Designing a nanobody against Spx

The site on Spx, a transcriptional regulator from Bacillales, poses a problem of mixed chemistry. A proline and a phenylalanine offer greasy surfaces, but around them lie hydroxyls, backbone groups and positive charges that pay a price if they are buried without partners. A binder has to cover the one kind while satisfying the other.

The target sequence is: MLKLYIKPGCTSCRKAKKWLEANGIAFVERNIFTKSLTLSEIMEIFRLTDNGTDDVISMRSRVAKNKIADMNQLSLKELYNFIQENPSILKSPIIHDEKRLMVGYNEHQIRRFIPKSVRLLYLHEAQKII

The starting nanobody is: EVQLQASGGGLVQPGGSLRLSCAASGIILSDLLTSWYRQAPGKQREVVATIDSDGDTYYQDSVEGRFTISRDMAKNTVYLQMNSLKPEDTAVYFCNAVDAEDAALDYWGQGTQVTVSS

Predicted complex (target, then binder):
């Protein structure tokens, strides 16, 4: 099942949601400000990153900056607890299934979440038209 | 120059009520997502209630039906009305205002103590 983590009012989050709806892709929406992120949710996101914190934490955040070099020296438990207490430091949207993660909205990369059978059908139809 | 001032805390008996206020200067809260967080002794800080820029509200399960977040755009203030208070609501309460688009716009107020004790 596809999960969409959002901040309310985020334009990129609205674009991602609209794209998924327009393409009939089922997803579960998770507002990160209605309930503290669970350790399980954070662990799943981090498992799917290529570069850990660099992929999902915004260093534009003053909260993240004030935690500075310590963030790279934190234990995993300390890092996850800090994220739970400070969800604003996460980049948004965060979209993932069991295997793939996208951070931020990219209209080309989000297509990876179209089921493979549907992608093959689109390719087949495009070849007929050309 | 941006300031969030949380006030309205105090000591109350179980079943009592309090209203917390978060007054802002230097920013306009109606453009932002504003949340109340709380931190009990020895516990992690947790989100309790949130009001977004569209005015939609969200609550932690343990407080839904008892707490109400609201705002007064003319006074640039966000409120947390806390009814049917329980000892487990004892905590320092903080207000937070963020912009969903710009992570640099993330502001915290000083805490106000709420104590619920018989």
């Amino acid at each position: 099942m596809l999960k969409l983590y959002i901040k309310p009012g985020c334009t990129s989050c609205r674009k991602a949601k609209k794209w998924l709806e327009a393409n009939g892709i089922a997803f579960v929406e998770r507002n990160i400000f209605t309930k503290s992120l669970t350790l399980s949710e954070i662990m799943e996101i981090f498992r799917l990153t290529d570069n850990g914190t660099d992929d999902v934490i915004s260093m534009r955040s003053r909260v993240a900056k004030n935690k500075i070099a310590d963030m790279n020296q934190l234990s995993l438990k300390e890092l996850y607890n800090f994220i739970q207490e400070n969800p604003s430091i996460l980049k948004s949207p965060i979209i993932h299934d069991e295997k793939r993660l996208m951070v931020g909205y990219n209209e080309h990369q989000i297509r990876r979440f179209i089921p493979k059978s549907v992608r093959l059908l689109y390719l087949h139809e495009a070849q007929k038209i050309i | 120059e941006v300031q969030l001032q949380a006030s309205g805390g105090g000591l109350v008996q179980p079943g009592g009520s309090l209203r917390l206020s978060c007054a802002a200067s230097g920013i306009i809260l109606s453009d932002l997502l504003t949340s109340w967080y709380r931190q009990a002794p020895g516990k992690q800080r947790e989100v309790v209630a949130t009001i977004d820029s569209d005015g939609d509200t969200y609550y932690q399960d343990s407080v839904e039906g008892r707490f109400t977040i609201s705002r007064d755009m003319a006074k640039n203030t966000v409120y947390l009305q806390m009814n049917s208070l329980k000892p487990e609501d004892t905590a320092v309460y903080f207000c937070n205002a963020v912009d969903a688009e710009d992570a640099a716009l993330d502001y915290w107020g000083q805490g106000t103590q709420v104590t619920v004790s018989s």

Every structure and binding effect described here is a computed prediction, not a measurement. Residues are numbered sequentially along each chain, not by an antibody scheme.

In the starting model, the binder's CDR1 and CDR2 face target P8, F33 and T34. CDR3 spans target K7 to T11, R60 to R62, and S88, while the framework reaches target N81 to N86. Each mutant makes one change to the best design so far.

Mutant 1. Bearing S35Y in CDR1, the binder is predicted to bind far less strongly. The original serine only grazes target F33, and with tyrosine there is no reliable model of the complex. A light contact need not mean spare room, and the ring is probably too large for this spot.

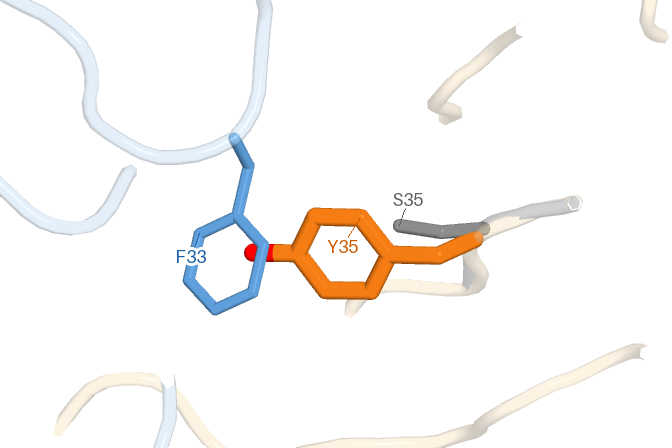
S35Y laid onto the earlier design's pose near target F33, with the old side chain gray, the new one orange and target residues blue. In every panel, a dashed line is a polar contact in that particular model; the discussion ignores those that don't recur across predictions.

Mutant 2. Set against the best design so far, D106E in CDR3 is predicted to outperform it. Both acids hydrogen-bond to target S88 and, through their backbone, to target R62. Elsewhere, binder T50 gains packing against target F33. Glutamate's extra methylene may let the same bonds form with less strain. The change is kept.

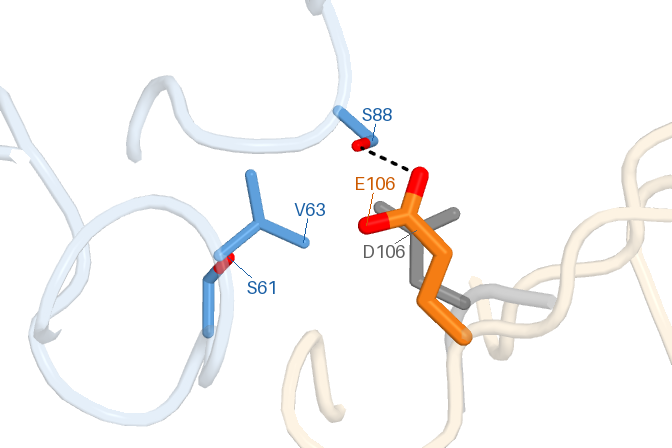
D106E with target S61, V63 and S88.

Mutant 3. In the calculations, L33Y in CDR1 weakens binding sharply. Leucine rests against target P8 and F33, whereas the tyrosine mutant finds no convincing placement. Aromatic rings often suit proline and phenylalanine, but here a long, rigid side chain with a polar tip seems not to fit.

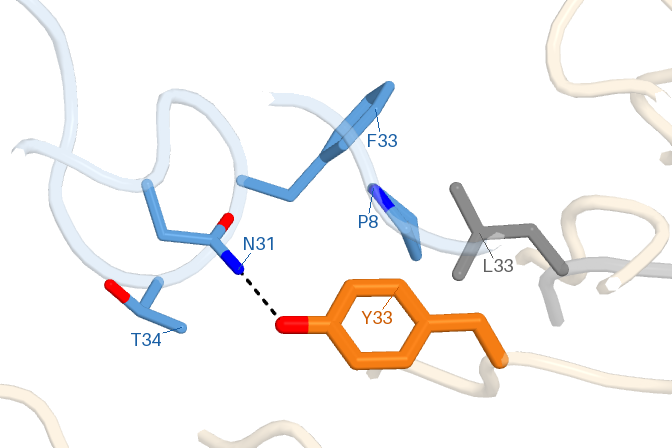
L33Y with target P8, N31, F33 and T34.

Mutant 4. If D52S is introduced in CDR2, the predicted result is an improvement. Aspartate and serine both lie against target P8, so the contacts alone do not explain the gain. Proline's ring offers a carboxylate nothing to pair with, and a small neutral residue may cost less to shield from water. S52 joins E106 in the best design so far.

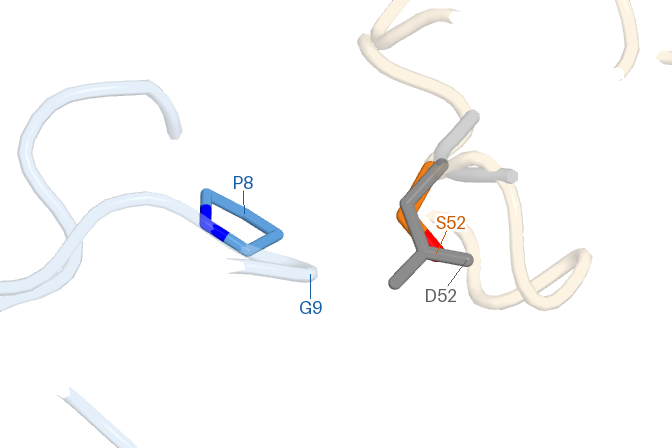
D52S with target P8 and G9.

Mutant 5. With A103Q in CDR3, the binder is expected to hold the target much more weakly. Alanine simply sits against target S61. Glutamine keeps that contact, adds packing and a hydrogen bond with target S58, and bonds to the backbone of target S88 and L90. However, binder Y37 leaves target P87, binder R45 loses its backbone bond to target E85, and binder Q60 loses its backbone pairing with target T34. The larger residue may win its local bonds by shifting the whole nanobody.

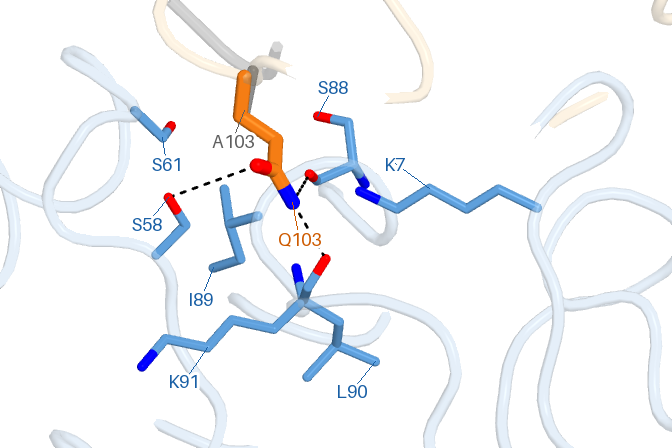
A103Q with target K7, S58, S61 and S88 to K91.

Mutant 6. E106D, which restores the starting aspartate, underperforms the best design so far in the prediction. The bonds to target R62 and S88 persist, but the backbone bond between binder Q60 and target T34 disappears. Glutamate is thus preferred with either residue tried at binder position 52, perhaps because its reach lets distant parts of the interface settle.

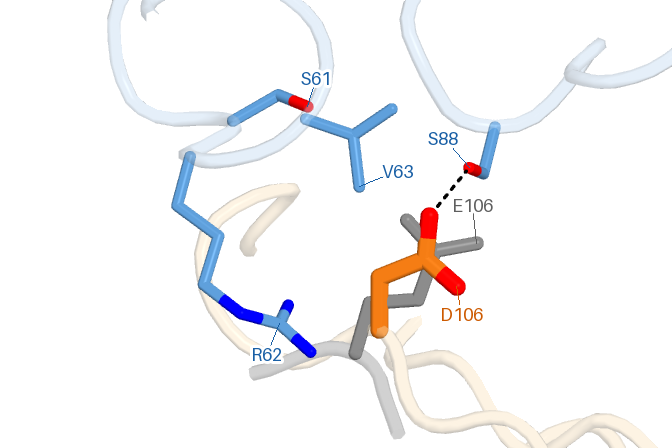
E106D with target S61, R62, V63 and S88.

Mutant 7. The modelling has E101S in CDR3 weakening binding greatly. Glutamate packs against target C10 and T11 and hydrogen-bonds to both the side chain and backbone of T11. Serine merely brushes target G9, C10 and T11, and the distant contacts of binder Y37, R45 and Q60 lost in mutant 5 go again. Serine is probably too short to anchor the loop here.

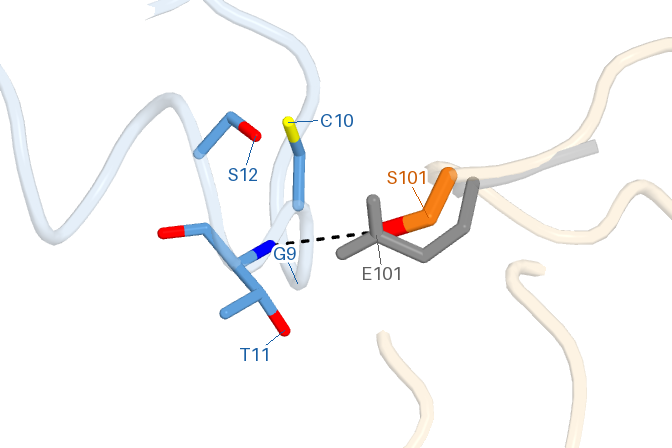
E101S with target G9, C10, T11 and S12.

Mutant 8. When L33I is made in CDR1, the computed verdict is stronger binding. Isoleucine covers target P8 and F33 as leucine does. The new contacts arise elsewhere, with binder Y58 packing against target N31 and T34, and binder Q60 against target K35. Branching closer to the backbone may give a compact shape that lets neighbouring residues approach. I33 is carried forward with S52 and E106.

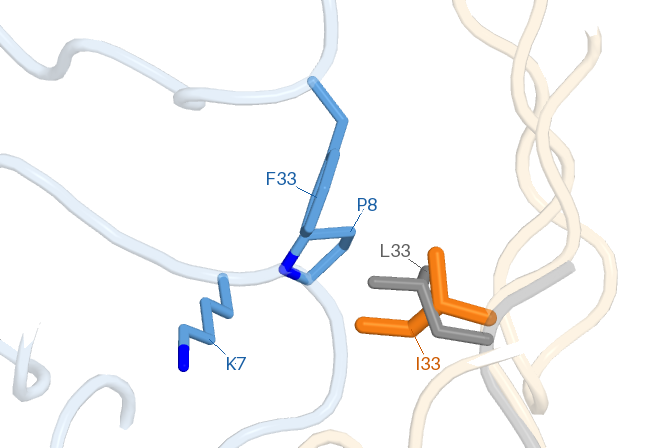
L33I with target K7, P8 and F33.

Mutant 9. Carrying T50R in CDR2, the binder is predicted to bind far more weakly. Threonine both lies against target F33 and hydrogen-bonds to its backbone. With arginine, no dependable binding arrangement emerges. A long, charged side chain likely cannot be housed where a short one serves both purposes.

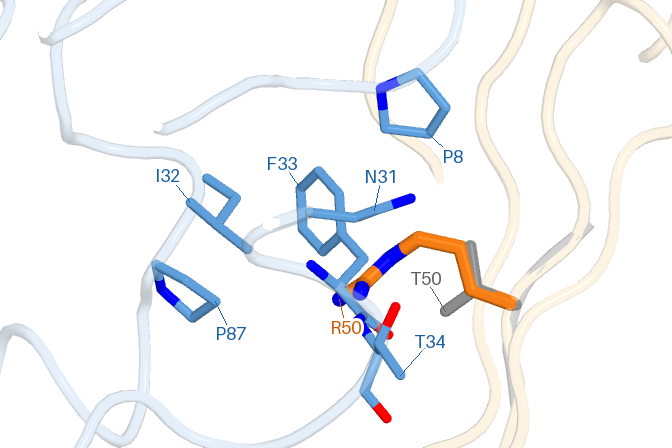
T50R laid onto the earlier design's pose, with target P8, N31 to T34 and P87.

Mutant 10. Compared with the best design so far, E101G falls far behind in predicted binding. Glycine has no side chain to replace glutamate's packing on target C10 and T11 or its bonds to T11, and the complex cannot be modelled with confidence. Extra flexibility in CDR3 may compound the loss.

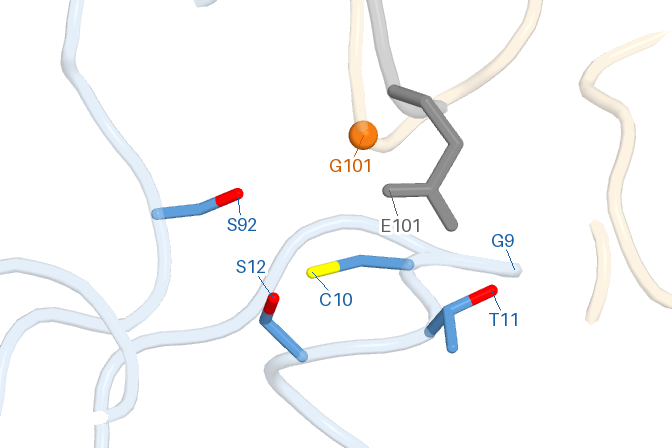
E101G with target G9 to S12 and S92.

Mutant 11. The calculations leave binding about unchanged with E101N. Asparagine gives up glutamate's packing and its bond to the side chain of target T11, but keeps the bond to that residue's backbone. Taken with serine and glycine, this suggests that reaching the backbone matters more than carrying a negative charge. With no clear gain, E101 stays.

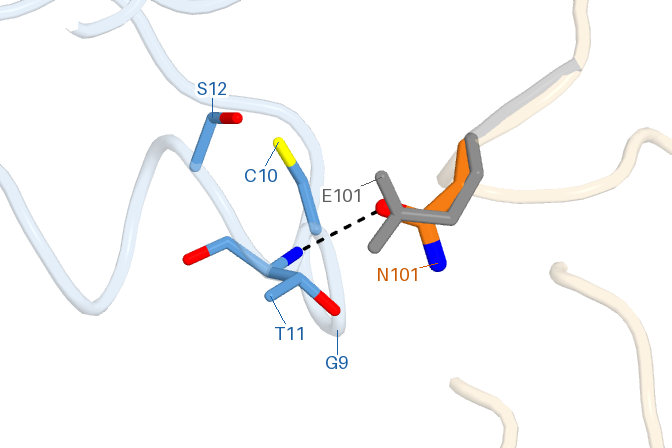
E101N with target G9, C10, T11 and S12.

Mutant 12. If Y58V is introduced in CDR2, the forecast is severe impairment. Tyrosine spreads across target P8, N31 and T34, while valine only skims target N31, F33 and T34. Binder R45 and T50 also lose hydrogen bonds to target E85 and F33 respectively, and binder Q60 leaves target K35. A small hydrophobic group apparently cannot stand in for the broad ring.

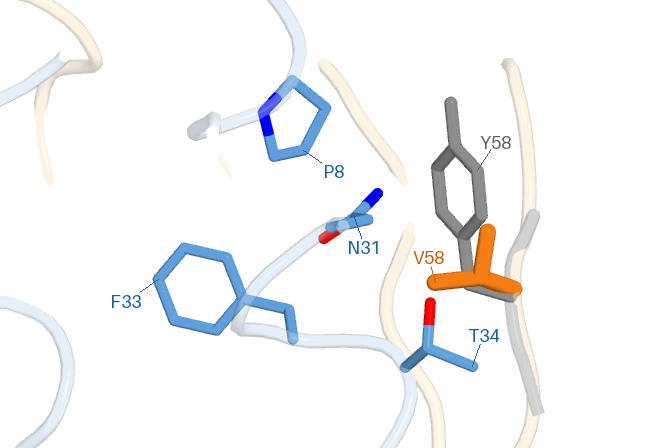
Y58V with target P8, N31, F33 and T34.

Mutant 13. With S35G in CDR1, the modelled binder binds much less strongly. Serine's faint touch on target F33 gives way to no lasting contact. Binder Y37 and Y58 also come away from target P87 and P8 respectively, and binder T50 loses its bond to the backbone of target F33. Since both tyrosine and glycine fare badly, serine may support the binder's own structure in a space with little room.

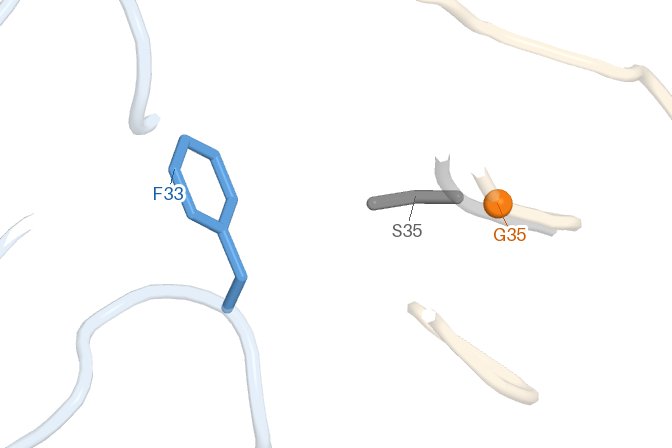
S35G with target F33.

Mutant 14. D102Y in CDR3 is predicted to trail the best design so far by a wide margin. Aspartate's salt bridge with target R60 is replaced by packing. Binder E101 gains a bond to target S12, and binder A103 gains contacts with target R62 and S88. Meanwhile binder Y37 leaves target P87, binder V98 leaves target S88, and binder R45 loses its backbone bond to target E85. The rearrangement seems a poor trade for the charge pair.

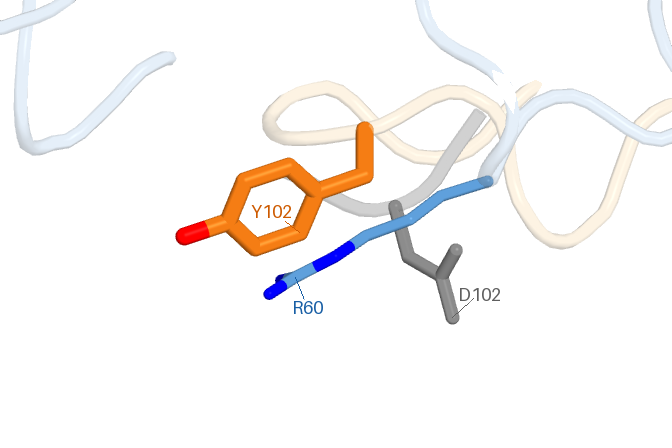
D102Y with target R60.

Mutant 15. In the calculations, Y58Q in CDR2 weakens binding greatly. Glutamine hydrogen-bonds to target N31 and T34 and still packs against N31, but lacks tyrosine's packing on target P8 and T34. Binder Y37 also loses target P87, and binder Q60 loses target T34 and K35. As with valine, the likely deficit is the ring's wide surface, which the new hydrogen bonds do not replace.

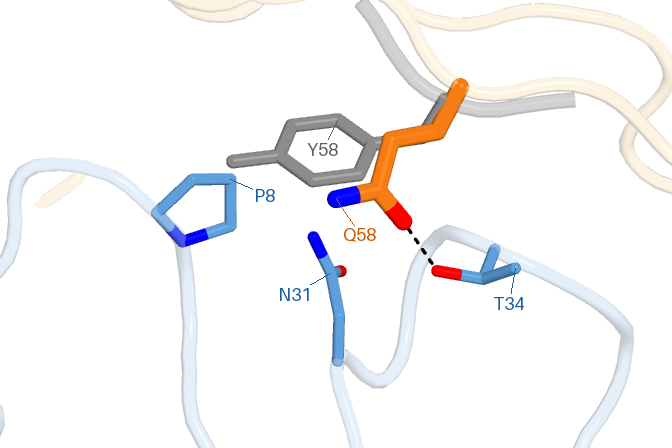
Y58Q with target P8, N31 and T34.

The best design overall combines L33I, D52S and D106E. It is predicted to bind far better than the starting nanobody, with a confidently modelled interface.

Its sequence is: EVQLQASGGGLVQPGGSLRLSCAASGIILSDLITSWYRQAPGKQREVVATISSDGDTYYQDSVEGRFTISRDMAKNTVYLQMNSLKPEDTAVYFCNAVDAEDAALEYWGQGTQVTVSS

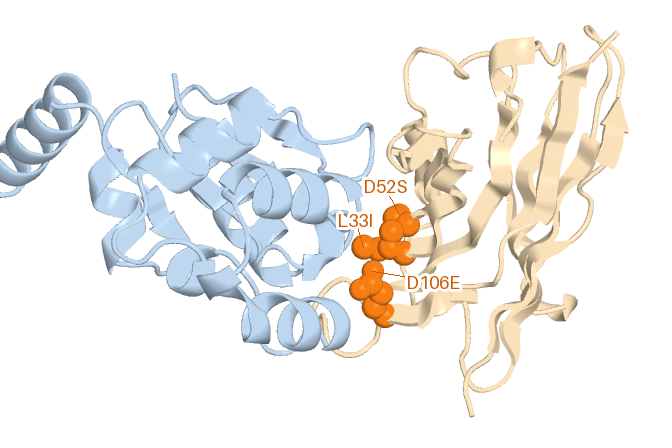
The whole final complex, with the target pale blue, the binder pale orange and the side chains that differ from the start as orange spheres.

Around target P8 and F33, the predictions favor a close fit from the binder: compact, hydrophobic isoleucine at 33, small neutral serines at 35 and 52, threonine at 50 to bond to the target backbone, and a broad tyrosine ring at 58. In CDR3 they favor polar groups with the right reach: glutamate or asparagine at 101 for the backbone of target T11, aspartate at 102 for target R60, and glutamate at 106 for target S88, with alanine kept small at 103. The binder's framework residues Y37, Q44, R45, V47 and Q60 complete the modelled interface, though none is varied here.

The predictions disfavor bulky replacements at binder positions 33, 35, 50 and 103, glycine at 35, glycine or serine at 101, and loss of the ring at 58 or the salt bridge at 102. They also warn against judging a change by its new hydrogen bonds alone, since local gains can come with losses across the rest of the interface.